# Reshaping a nanobody against a Rho N-terminal domain protein

The target was a Rho termination factor N-terminal domain-containing protein from Ruegeria, or possibly one domain of it. The site took in short strands, neighbouring helices and loops rich in acidic residues. All structures and binding outcomes here were computed, and none came from an experiment.

Target sequence: MGQKSIKILVTAAFSFEGAIRTPGQTLTVPEDLAKNLFERGRAELANGGEDVDKPLDEMTVAELRDLAKEYEIDGADKMKKPELIDAIEAAEDD

Starting nanobody: QVQLVESGGGLVQAGGSLRLSCAASGSTLRRYYVGWYRQAPGKQRELVAAIISPGRIIYADSVKGRFTLSRDNAKNTVYLQMNSLKPEDTAVYYCNVNSNGNYWGQGTQVTVSS

Numbering runs sequentially along each chain, with no antibody scheme. Each mutant was built on the working design, the best binder so far, and compared with it.

## Across the binder's loops

The first mutant combined Y to R at position 32 with P to R at position 54, and it was predicted to weaken the interaction. Binder Y32 had touched target V52 and hydrogen-bonded to D53, while binder P54 rested on target Y71 and A91. No reliable pose emerged, so the roles of the arginines remained unknown.

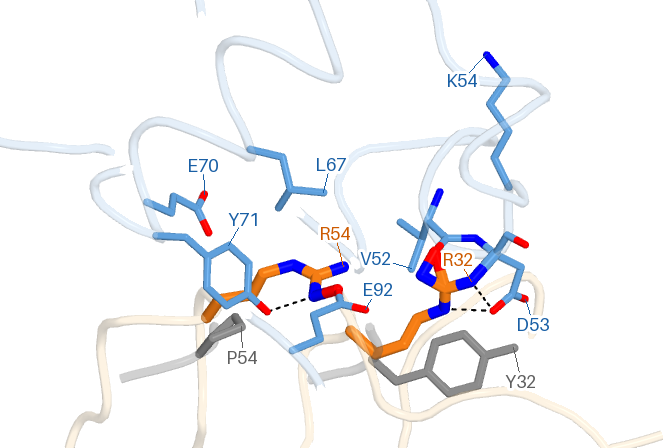
Y to R at position 32 and P to R at position 54 near target V52, D53 and Y71, with old side chains gray, new ones orange and target residues blue. The close-ups each come from a single predicted structure, whose polar contacts are dashed; the description keeps to bonds found in a majority of the models.

For Y to L at position 33, computed binding was essentially unaltered. The tyrosine had lain against target K7, L45, A46 and N47. Leucine kept only L45 and N47, suggesting that the ring's extra reach added little.

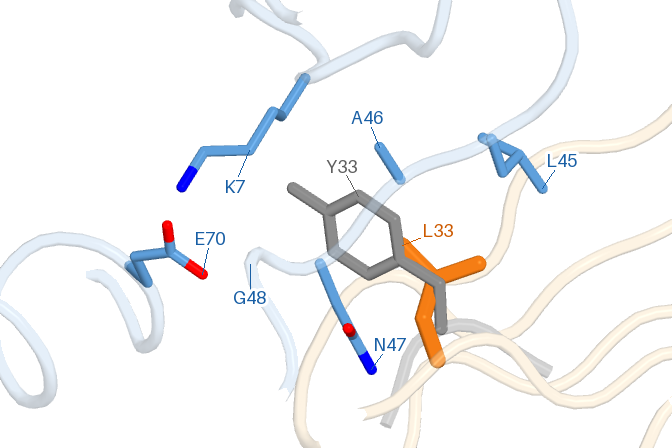
Y to L at position 33, with target K7, L45, A46 and N47.

Introducing P to L at position 54 and N to Y at position 100 lowered predicted binding, leaving no trustworthy pose. Binder N100 had only grazed target N47, E50 and D53. Both unsuccessful mutants so far had replaced the proline, whose rigid ring may help seat CDR2 against target Y71, but neither isolated it.

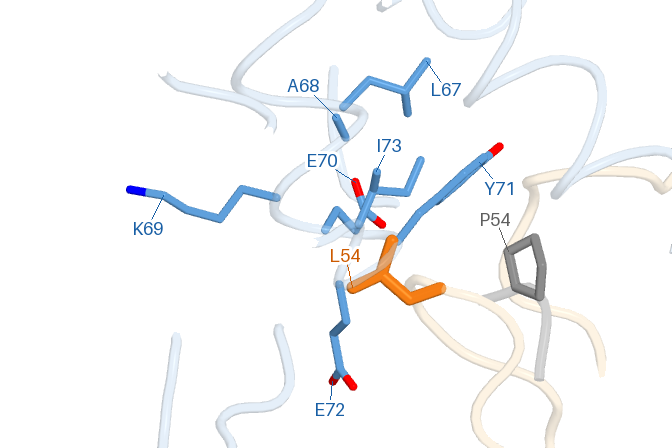
P to L at position 54, laid onto the earlier design's pose, near target E70 and Y71.

According to the model, R to K at position 31 with Y to N at position 32 likely diminished binding, and the pose was uncertain. Binder R31 had hydrogen-bonded to the backbone of target V52 and K54, packed against V52 and L56, and formed a salt bridge with E92. Lysine keeps the charge but lacks arginine's broad hydrogen-bonding tip, a possible weakness here.

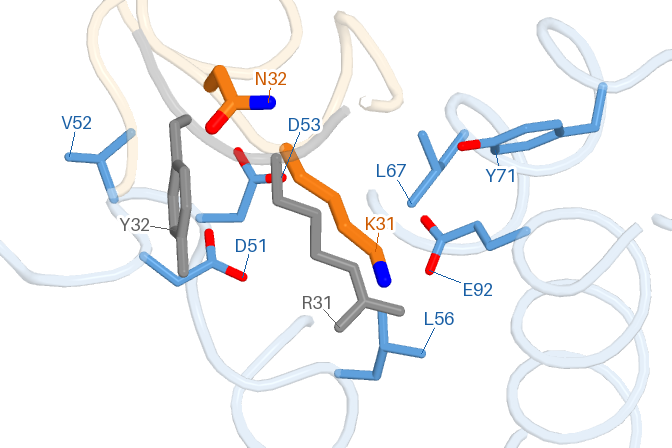
R to K at position 31 and Y to N at position 32, with target V52, D53, L56 and E92.

With S to L at position 99, the binder was expected to engage the target about as before. A backbone hydrogen bond to target N47 gave way to a glancing contact, apparently at little cost.

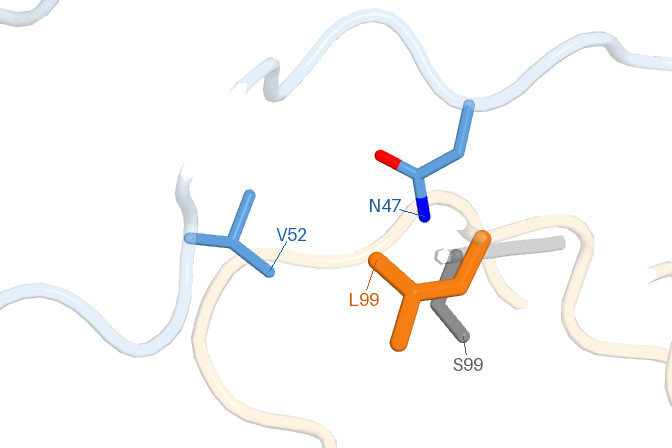
S to L at position 99, with target N47 and V52.

## The CDR1 arginines and target E92

The thing to know about R to F at position 30 was that it left the predicted interaction much the same. Arginine had leaned on target E92, whereas phenylalanine found no lasting partner. Binder S99 also gained a hydrogen bond to target D53 as binder S27 lost one.

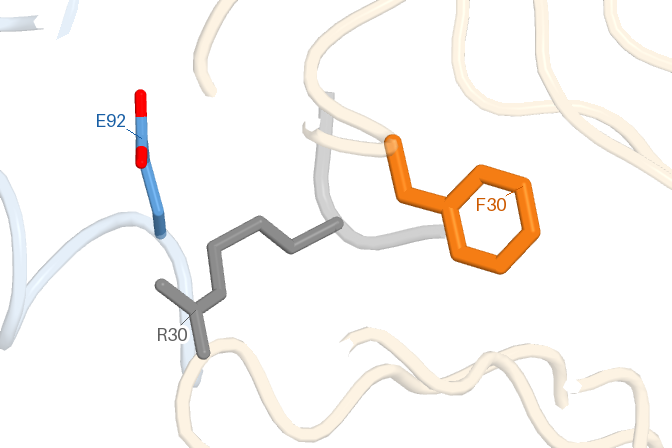
R to F at position 30, with target E92.

Pairing R to F at position 30 with R to K at position 31 gave weaker computed binding and no dependable pose. Since the phenylalanine alone had been tolerated, suspicion fell on losing binder R31's grip on the target backbone and E92.

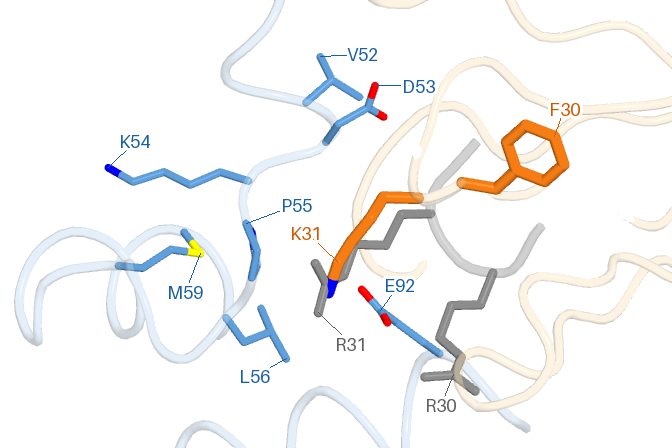
R to F at position 30 and R to K at position 31, with target V52, K54, L56 and E92.

Introducing R to H at position 31 and S to I at position 53 also lowered predicted binding, again without a clear pose. Histidine is shorter than arginine and mostly uncharged, so it probably could not span target K54 and E92. Replacing binder S53, which touched target Y71, may have contributed too.

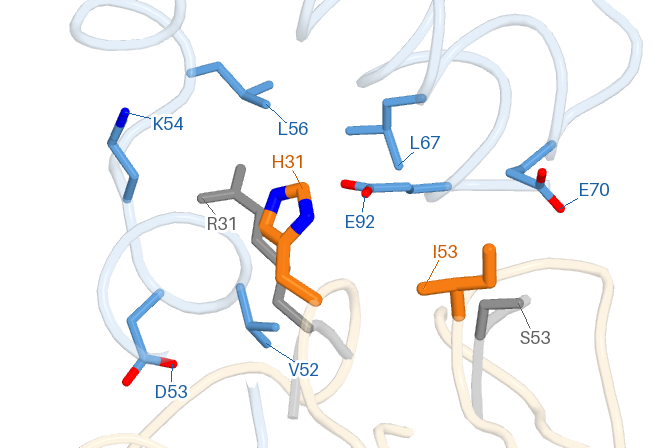
R to H at position 31 and S to I at position 53, with target V52, K54, E70 and E92.

## CDR2 beside target K4 and E31

In the model, Y to S at position 32 with R to D at position 56 had little effect on binding. Serine lost the hydrogen bond to target D53 and only brushed V52. Binder R56 had bonded to the target's S5 backbone and paired with E31, but sat near positively charged K4. Aspartate instead put a negative charge beside E31. New contacts from binder I52 and N98 may have offset these losses.

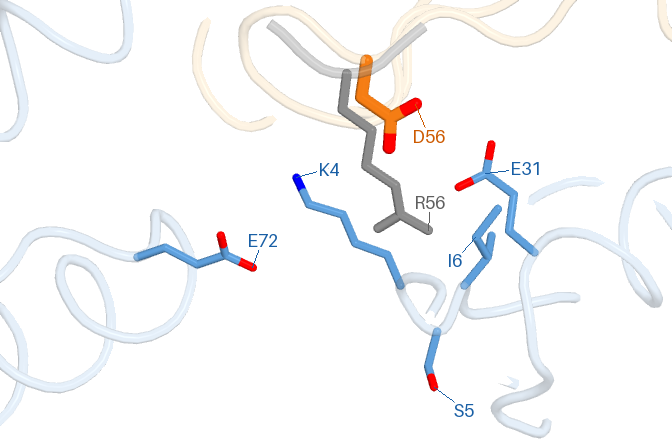
R to D at position 56, with target K4, S5, I6 and E31.

Carrying S to I at position 53 and R to D at position 56, the binder was predicted to engage less readily and could not be placed reliably. The aspartate had been tolerated in the previous mutant, while the isoleucine had now featured in two setbacks. Its branched, oily side chain may fit poorly near target E70 and Y71.

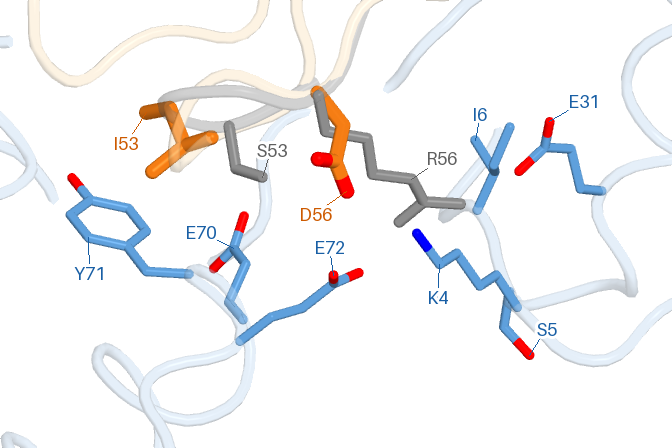
S to I at position 53 and R to D at position 56, laid onto the earlier design's pose, with target K4, E31, E70 and Y71.

The combination of R to L at position 30 and R to Y at position 56 strengthened the predicted interaction and became the working design. Leucine made no persistent contact. Tyrosine packed against target K4, I6 and E31 and hydrogen-bonded to E31, while binder Y59 gained a backbone bond to target K35. A neutral ring plausibly suits a spot between opposite charges, though neither mutation was tested alone.

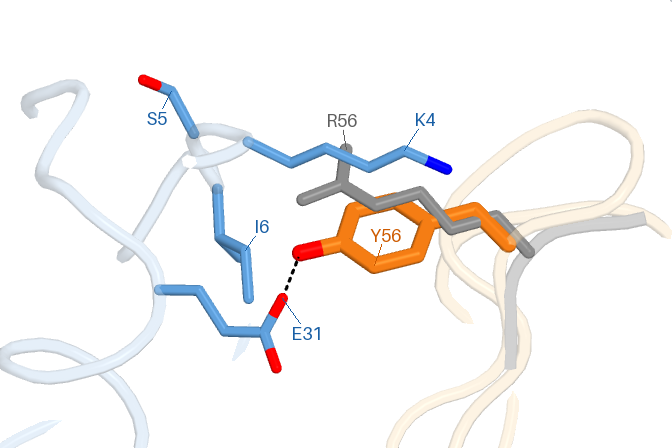
R to Y at position 56, with the old binder laid onto the new pose, beside target K4, I6 and E31.

## CDR1 along target N47 to D53

For Y to L at position 32 with Y to N at position 33, computed binding was far tighter, and both were carried forward. Binder Y32 had by then been touching target V52 and bonding to E92, whereas leucine packed against N47 and V52. At position 33, asparagine gave up the tyrosine's contacts with target K7 but hydrogen-bonded to the A46 backbone and, through its own backbone, to N47. The pose shifted, and binder S27 and T28 formed bonds to target D53. The smaller side chains may together have let CDR1 settle along this loop.

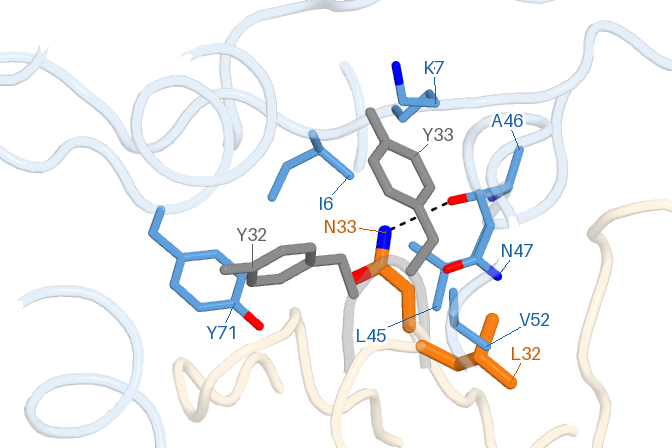
Y to L at position 32 and Y to N at position 33, with target K7, L45, A46, N47 and V52.

Introducing G to F at position 26 and V to L at position 34 sharply lowered predicted binding. The glycine had skimmed target D53, and the new ring packed against V52. Position 34 hardly reached target L45 either way. Binder T28 lost its hydrogen bond to target D53, and binder R31 lost its bond to V52, so the added bulk may have distorted CDR1.

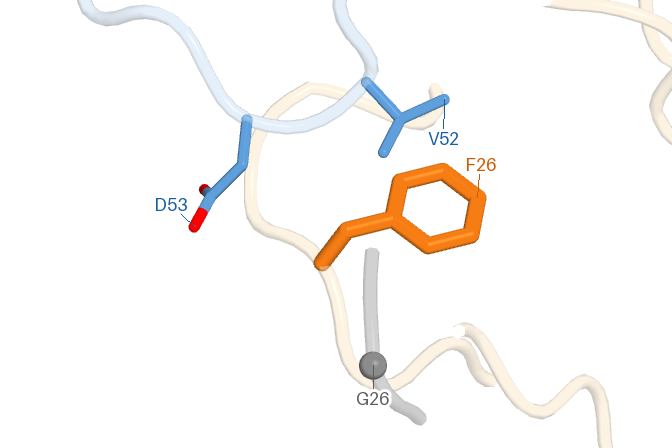
G to F at position 26, with target V52 and D53.

## Around the acidic rim

By the model's account, S to R at position 53 with G to R at position 55 likely enhanced binding, and this became the working design. Binder S53 had been hydrogen-bonding to target Y71. Arginine packed against that ring and formed salt bridges with E50 and E70. Binder R55, where glycine had no stable contact, reached target E92, D93 and D94 and bonded to the D93 backbone. Long, positive side chains seemed to suit this acidic surface, though their separate contributions were unknown.

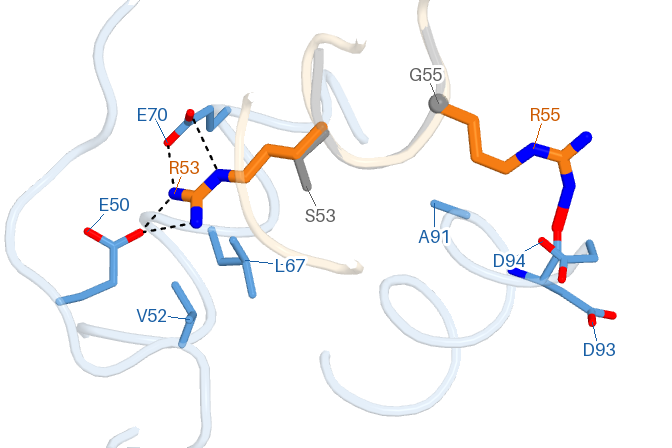
S to R at position 53 and G to R at position 55, with target E50, E70, D93 and D94.

With L to S at position 32, the binder was expected to engage far less readily. Serine lost target N47 and scarcely touched V52, and binder R31 stopped packing against target V52, L56 and E92. Serine had been tolerated here in an earlier double mutant, so the need for leucine probably arose with the shifted pose.

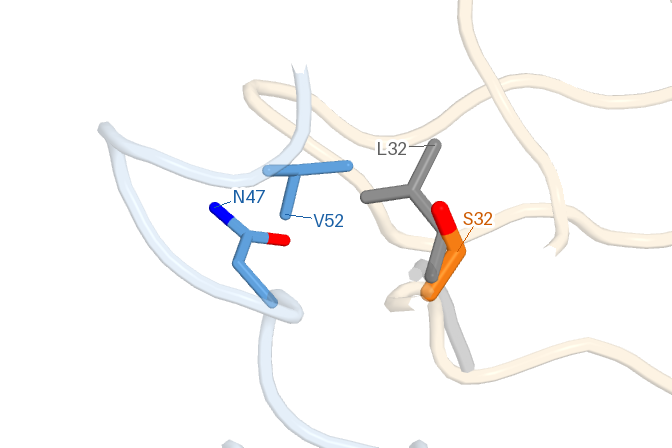
L to S at position 32, with target N47 and V52.

Restoring the original residue, L to R at position 30, strengthened the predicted interaction and was kept. Leucine had come to rest on target E92, and arginine did likewise. Binder R71 gained a bond to the target's E92 backbone and a salt bridge with D94, while binder R55 let go of D93 and D94. The local contacts did not explain the gain, although positive charge may help in this pose.

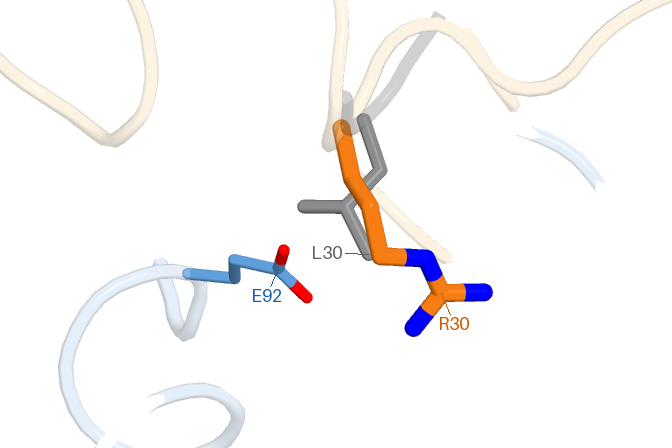
L to R at position 30, with target E92.

## What this target wants

That last mutant was the best overall, with a confidently modelled interface and far stronger predicted binding than the start. Its changed residues were L32, N33, R53, R55 and Y56.

Final nanobody: QVQLVESGGGLVQAGGSLRLSCAASGSTLRRLNVGWYRQAPGKQRELVAAIIRPRYIIYADSVKGRFTLSRDNAKNTVYLQMNSLKPEDTAVYYCNVNSNGNYWGQGTQVTVSS

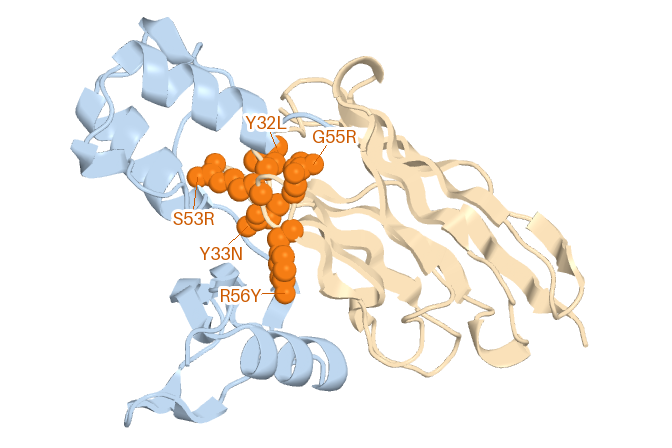
The final complex, with the target pale blue, the binder pale orange and side chains that differ from the start as orange spheres.

In the binder's CDR1, the predictions favored arginine at 31 to link the target backbone with E92 and, in the final pose, arginine at 30 as well. They favored leucine at 32 against target N47 and V52, paired with a small polar asparagine at 33 bonding to the A46 backbone.

In CDR2, they favored arginines at 53 and 55 facing the acidic rim, proline at 54 on target Y71, and tyrosine at 56 between target K4 and E31. Binder Y37, R45 and W104 held target E44 at both start and finish, but were never varied.

The predictions argued against serine at 32 once the pose had shifted. On the less certain evidence of paired mutations, they also discouraged replacing binder R31 or P54, putting isoleucine at 53, and adding bulk at 26 and 34 together.